Substitutions in an antibody Fv modelled against an Actinomycetes polyketide cyclase

The binder covers a surface of an Actinomycetes polyketide cyclase where a helix rich in acidic side chains runs beside several loops. No binding measurements enter this account; every structure and every effect is predicted.

Target sequence: MIEIARTRRTSSASASLFFERWCAIETHPEWAPSMEYFKLSEPFGVGARGVLKAVGGQESPFRITTVGPGFVYADTTELDGAELTVHHEAVEGLDGTEVTLSAWLDGPGEAQLAREMSDEVQHSLEHDLAALAALLES

Starting Fv: VH: QVQLVQSGAEVKKPGSSVKVSCKASGYYSYILRIHWVRQAPGQGLEWMGIIITSRDETYYNQRFKGRVTITADESTSTAYMELSSLRSEDTAVYYCARRQFLNFYQLYWGQGTLVTVSS VL: DIVMTQTPLSLSVTPGQPASISCRSSQSLLDEDGKYNLHWYLQKPGQSPQLLIYKASNRFSGVPDRFSGSGSGTDFTLKISRVEAEDVGVYYCMQRDPDPLTFGQGTKLEIK

Folding the sequences together gives this model.
Amino acid sequence: MIEIARTRRTSSASASLFFERWCAIETHPEWAPSMEYFKLSEPFGVGARGVLKAVGGQESPFRITTVGPGFVYADTTELDGAELTVHHEAVEGLDGTEVTLSAWLDGPGEAQLAREMSDEVQHSLEHDLAALAALLES
Amino acid sequence: QVQLVQSGAEVKKPGSSVKVSCKASGYYSYILRIHWVRQAPGQGLEWMGIIITSRDETYYNQRFKGRVTITADESTSTAYMELSSLRSEDTAVYYCARRQFLNFYQLYWGQGTLVTVSS
Amino acid sequence: DIVMTQTPLSLSVTPGQPASISCRSSQSLLDEDGKYNLHWYLQKPGQSPQLLIYKASNRFSGVPDRFSGSGSGTDFTLKISRVEAEDVGVYYCMQRDPDPLTFGQGTKLEIK
Repeated sequence: MIEIARTRRTSSASASLFFERWCAIETHPEWAPSMEYFKLSEPFGVGARGVLKAVGGQESPFRITTVGPGFVYADTTELDGAELTVHHEAVEGLDGTEVTLSAWLDGPGEAQLAREMSDEVQHSLEHDLAALAALLES
Repeated sequence: QVQLVQSGAEVKKPGSSVKVSCKASGYYSYILRIHWVRQAPGQGLEWMGIIITSRDETYYNQRFKGRVTITADESTSTAYMELSSLRSEDTAVYYCARRQFLNFYQLYWGQGTLVTVSS
Repeated sequence: DIVMTQTPLSLSVTPGQPASISCRSSQSLLDEDGKYNLHWYLQKPGQSPQLLIYKASNRFSGVPDRFSGSGSGTDFTLKISRVEAEDVGVYYCMQRDPDPLTFGQGTKLEIK
């Protein structure tokens, strides 16, 4: 298991607003332009399965892996040779909401995937967090 | 959808230079990680180099002995490959290529740019 | 640089018959996960190359099961159990980790 990306941002929007948008799975492309769609095949909840597609890519299976406690959301996508988990957390503090996104690879292909995709995942997480924060702050 | 659109065909004289452009559209317009590959008539694919704009890194195939220069303009999402001191054996179709996000074994390829070197 | 050598450079095959293409690398393609960084691509006429087999033996999604890859170390093989008309094109073995990305010379497959 390898952490390949991490980004952190402070926002004036409440943690619950971030959490609500993360849990609204099929709306992710509104602020995550790397993704064409997410489609749940099962009711929302831990273990719920679905499919997603990156722009220009192939459809991949995913599952919801974490929903709370707190304002925490994670999903896990099956890639060729490894799984990609994106962990989302929002914590309210004195200076606003601290939002942290991280991405992790786990599987036999994790080292090669980390070399190939870490930079793109890092920039995607940074962009997506900034875009969601801007959306929620307006 | 992600597309790589290359500049048009060129006819060049020996000793001159050519600069081929490759414009990325879609999701990855702010990250350029572009391979350049050429294919001479009736020949196989030959890797020329890569630019990785997020790391400010560029790597070249030593077979070109410093004749190739790869650059990028992130503001226009465009990569460039310039090949200098052209010879007749540089006649080829030149491709830019990048990997798919999430499906990294798969490559997107530009449509190719025919460069003909003749007197 | 890793040199990739394909044999044969040309095949002419009767529909329904098998085909076999060999690729040899100048050094081992073993990665740190114990798998081989050897991939097979098909360039159909007028098209860009498309992935068939990754990491020596894994069939890419949507690729028919008549395609299979095998091999280890420096010696790899692509097999087509029953050649069909749509299989016409040039087949390349390729490695891309480590850099530089390098290709075999290509094997042109034609139908008799």

Binder residues carry the prefix H: (heavy chain) or L: (light chain) and are numbered sequentially along each chain; target residues have no prefix. Each mutant derives from the best design so far, the incumbent, and its substitutions are kept only if it improves on that design.

The first mutant combines H:R99G with L:S61N. H:R99, in CDR-H3, forms a salt bridge with E116 and hydrogen-bonds to its backbone, while L:S61, in CDR-L2, grazes Q58. The predicted effect is that binding gets neither stronger nor weaker. Glycine gives up E116, whereas L:N61 lies against Q58 and makes a backbone hydrogen bond with it, so loss and gain may cancel.

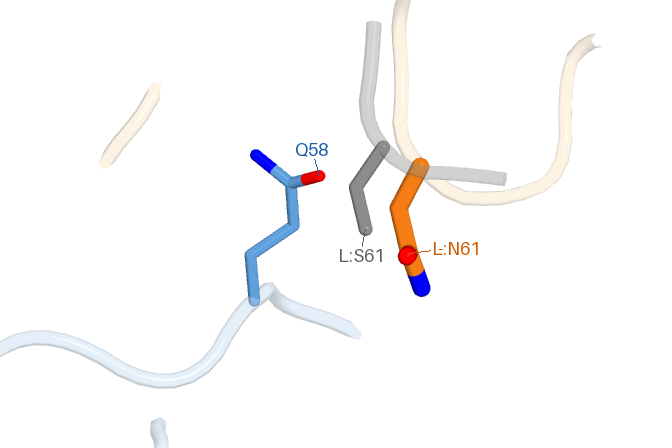
L:S61N beside Q58, with the old binder overlaid on the new pose, the old side chain gray, the new one orange and target residues blue. The close-ups each come from a single predicted structure, whose polar contacts are dashed; the text follows the consensus of the predictions, so the two can differ.

Next come L:E32D and L:F60M. L:E32, in CDR-L1, touches A111 and pairs with R115, and L:F60, in CDR-L2, rests on Q58. This mutant is predicted to be the weaker binder. The shorter aspartate loses the salt bridge and only brushes P108, and methionine scarcely reaches Q58. Both losses could contribute, and the pair does not separate them.

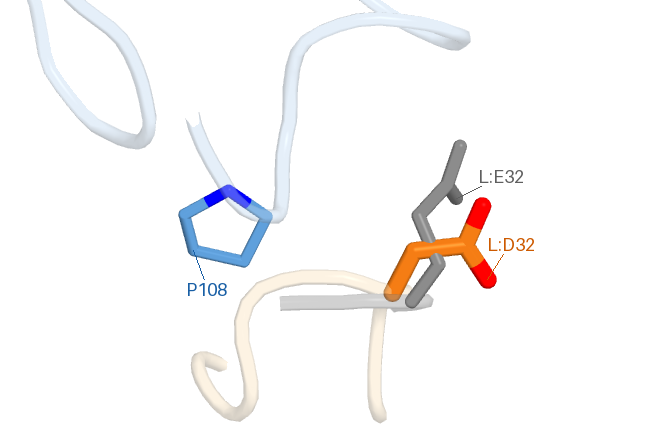
L:E32D near P108, with the old binder overlaid on the new pose.

H:Y28W alters a CDR-H1 residue with no stable contact, and H:Y105D replaces a CDR-H3 ring lying against D80. Together they leave the modelled hold on the target looser. Tryptophan reaches S34, but the new aspartate sits close to D80, and repulsion between the carboxylates plausibly outweighs the added packing.

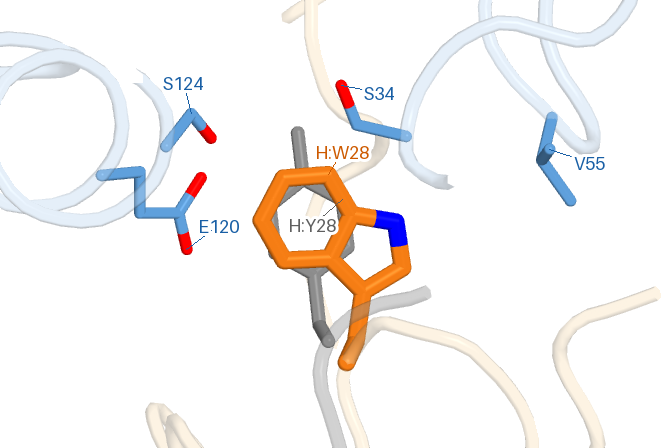
H:Y28W with S34, V55, E120 and S124.

H:F101M and H:F104H change two CDR-H3 phenylalanines, the first contacting S34, E120 and V121, the second Q112, L113 and E116. The expected effect is that binding gets much weaker. Methionine keeps only E120, and the more polar histidine keeps L113 and E116. Reduced nonpolar packing is the likely cause, although the share of each position is unknown.

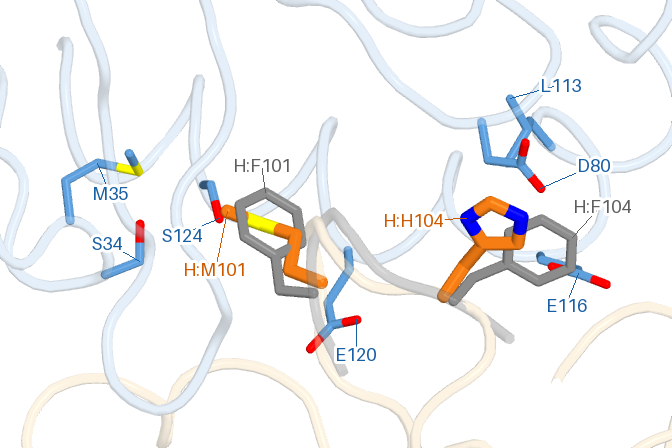
H:F101M and H:F104H among S34, M35, D80, L113, E116, E120 and S124.

H:Y27S is paired with L:D97Q. H:Y27, in CDR-H1, covers P33 and S34 and hydrogen-bonds to S124; L:D97, in CDR-L3, pairs with R115 but lies near the like-charged E116. The mutant is predicted to bind neither more nor less strongly than the incumbent. Both new side chains make only marginal contact. H:Y28 takes over S34, which may compensate, and neutralizing L:D97 presumably removes a repulsion along with an attraction.

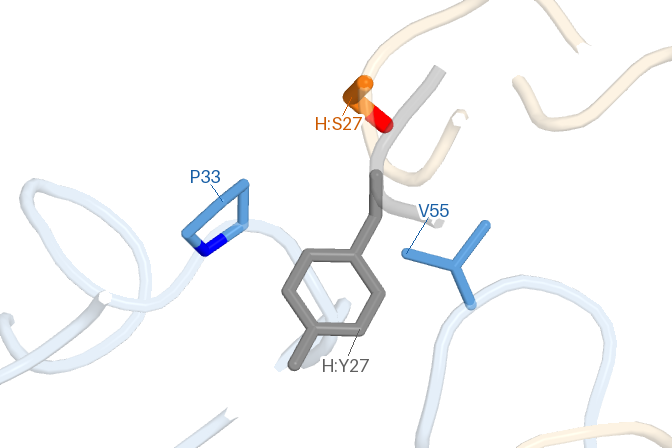
H:Y27S near P33 and V55, with the old binder overlaid on the new pose.

H:Y30P replaces a CDR-H1 residue resting on H123, while L:E32D again shortens the partner of R115. They leave the computed hold as it was. Proline still meets H123, and H:S29 joins it there, while the aspartate has no lasting contact. The L:E32 salt bridge thus appears dispensable, at least in this combination.

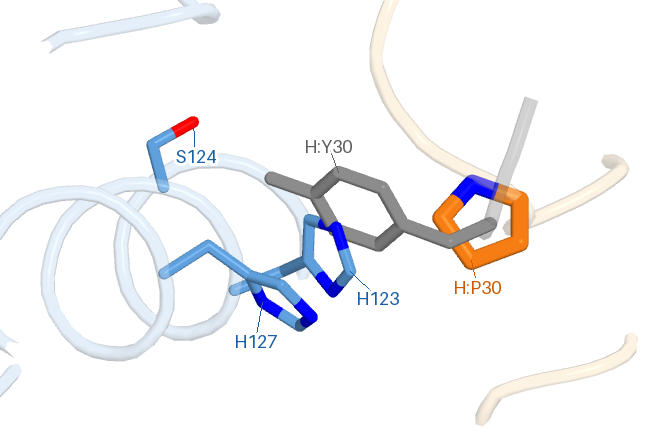
H:Y30P with target residues H123, S124 and H127.

H:I31V trims a CDR-H1 side chain touching E120 and H123, and H:Q106F replaces a CDR-H3 residue that skims Q58. The predicted effect is that binding gets weaker. Valine keeps both contacts, phenylalanine finds no partner, and H:Y27 leaves P33 and S34 as H:Y28 picks up P33. The loops may have shifted, but the contacts offer no clear cause.

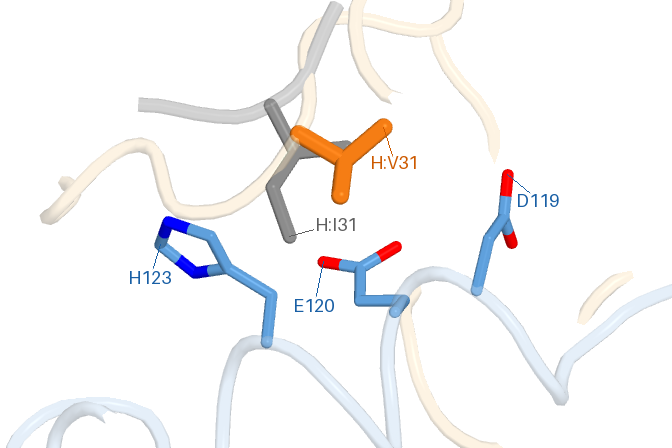
H:I31V with D119, E120 and H123.

H:Y30L changes the ring on H123, and H:I52D changes a CDR-H2 residue at the edge of D119. This mutant is predicted to be by far the weaker binder. Its placement on the target is too uncertain for contacts to be assigned. Because proline was tolerated in place of H:Y30, a new negative charge near D119 is the more plausible, though unproven, cause.

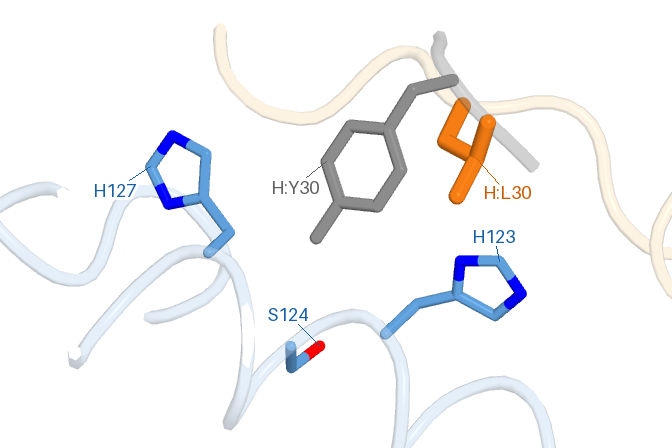
H:Y30L with target residues H123, S124 and H127.

H:I31L reshapes the side chain on E120 and H123, and L:D97T removes the charge near R115 and E116. The pair leaves the predicted hold unchanged. Leucine preserves both contacts, and threonine makes none that persists. As with glutamine, losing the attraction to R115 may be offset by relief near E116.

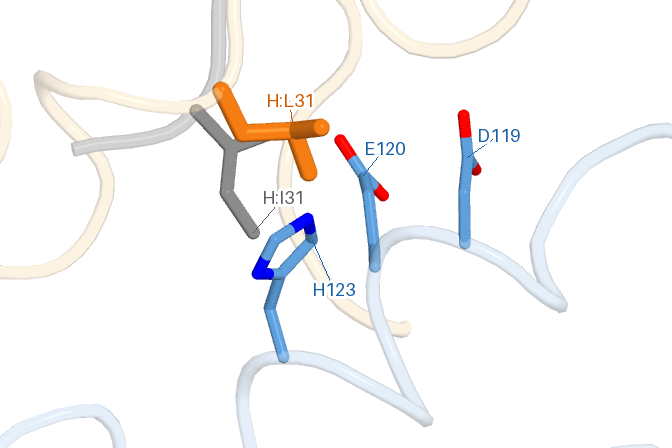
H:I31L with D119, E120 and H123.

H:R99K exchanges the arginine bound to E116, and L:D31L replaces a CDR-L1 aspartate that hardly reaches Q112. The predicted effect is that binding gets stronger, and both substitutions pass into the new incumbent. Lysine retains only the hydrogen bond to the E116 backbone in this model, and leucine settles against Q112. Elsewhere, H:L32 supplants H:I31 on E120 and H123. Added packing and one fewer carboxylate facing an acidic surface could explain the gain, but neither substitution is tested alone.

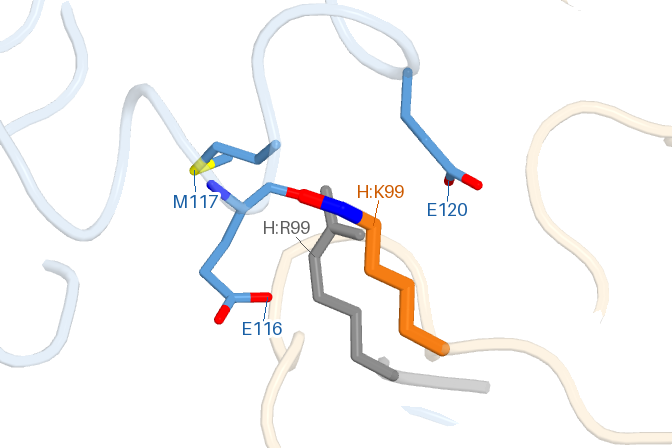
H:R99K with E116, M117 and E120.

H:Y28R and H:F101T follow. In the incumbent, H:Y28 touches S34, and H:F101 nestles among S34, M35, A54, E120, V121 and S124. The mutant is predicted to be much the weaker binder. Arginine makes no stable contact, and threonine reaches only E120, albeit with a hydrogen bond. Taken with the methionine mutant, this suggests that the site of H:F101 needs a large ring spanning helix and loops.

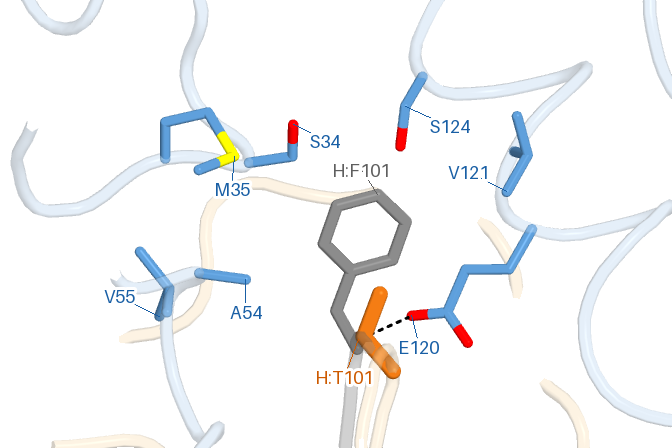
H:F101T among S34, M35, A54, V55, E120, V121 and S124.

H:I34M alters a CDR-H1 residue with no lasting target contact, and L:R96K alters a CDR-L3 residue salt-bridged to E116. They leave the modelled hold tighter, and both are carried forward. Lysine keeps the salt bridge, and methionine stays off the target. L:N58 gains a hydrogen bond to D80, and L:P98 now lies against R115 and E116. The light chain may seat more closely, through either substitution or both.

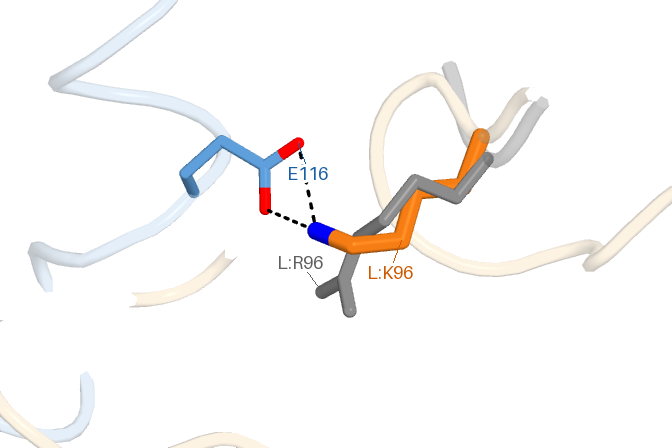
L:R96K beside E116.

H:I31V is now combined with H:L107Q in CDR-H3; neither original residue steadily touches the target in the incumbent. The expected effect is that binding gets much weaker. The replacements make no stable contact either, yet the hydrogen bonds from H:Y30 to E120 and from L:N58 to D80 disappear, as does the packing of L:P98 against R115. The effect seems indirect, perhaps through lost hydrophobic support for the loops.

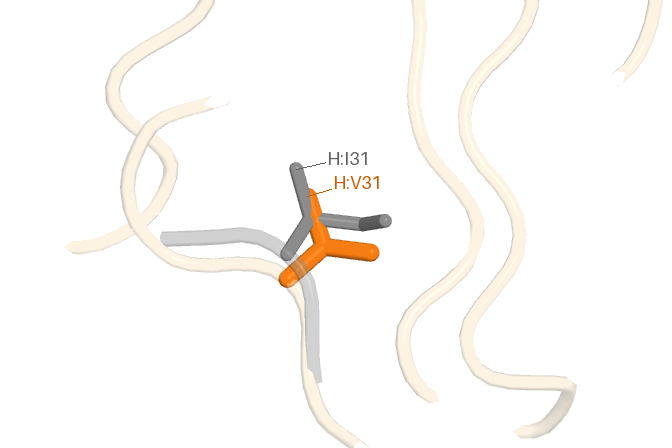
H:I31V, with no target residue close enough to be drawn.

H:F104L and H:Y108D both lie in CDR-H3. H:F104 contacts L113, E116 and M117, while H:Y108 rests on G56 and hydrogen-bonds to the backbone of V55 and G56. This mutant is computed to be the weaker binder. Leucine misses M117, aspartate has no steady partner, and H:K99 trades its bonds to E116 for a salt bridge with E120. The smaller side chains probably cannot reach all that the rings covered.

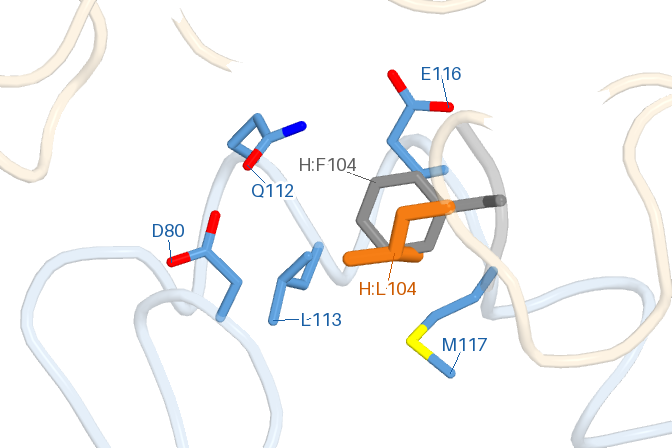
H:F104L with D80, Q112, L113, E116 and M117.

H:Q100A truncates a CDR-H3 glutamine that hydrogen-bonds to the V55 backbone and lies along G56 and G57; L:D99E lengthens a CDR-L3 residue without stable contact. They leave the predicted hold far looser. Alanine merely grazes E120, glutamate remains unengaged, and the links from H:K99 to the E116 carboxylate, L:N58 to D80 and L:P98 to R115 are lost. The glutamine may anchor CDR-H3 on this glycine-rich loop, although L:D99E could also contribute.

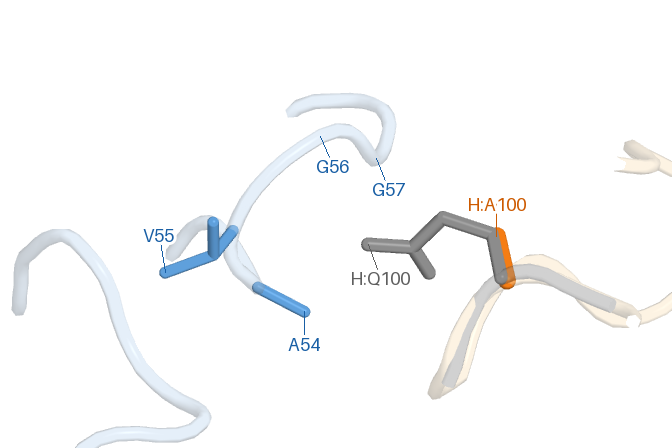
H:Q100A with A54, V55, G56 and G57.

The best design overall carries H:I34M, H:R99K, L:D31L and L:R96K. It is predicted to bind far more strongly than the starting Fv, and its interface is modelled with confidence.

Final Fv: VH: QVQLVQSGAEVKKPGSSVKVSCKASGYYSYILRMHWVRQAPGQGLEWMGIIITSRDETYYNQRFKGRVTITADESTSTAYMELSSLRSEDTAVYYCARKQFLNFYQLYWGQGTLVTVSS VL: DIVMTQTPLSLSVTPGQPASISCRSSQSLLLEDGKYNLHWYLQKPGQSPQLLIYKASNRFSGVPDRFSGSGSGTDFTLKISRVEAEDVGVYYCMQKDPDPLTFGQGTKLEIK

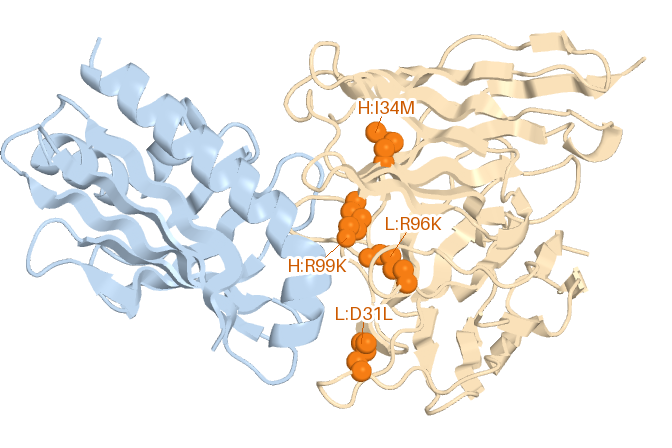
The final complex, with the target pale blue, the binder pale orange and side chains that differ from the start as orange spheres.

The predictions favor an interface centered on CDR-H3, with phenylalanines at H:101 and H:104 for broad packing, and glutamine at H:100 and tyrosine at H:108 to hydrogen-bond with the backbone around V55 and G56. They favor positive charges along the acidic helix: H:K99 and L:K96 at E116, H:R33 and H:R55 at D119, and H:R98 at E120. Nonpolar residues at L:31 and H:34 accompany the gains, while H:27 and L:97 appear more tolerant. Since all substitutions come in pairs, these assignments remain inferences. The predictions argue against shrinking the CDR-H3 rings or H:Q100, placing new carboxylates beside D80 or D119, and assuming that hydrophobic residues such as H:I31 and H:L107 can be changed freely when they do not touch the target.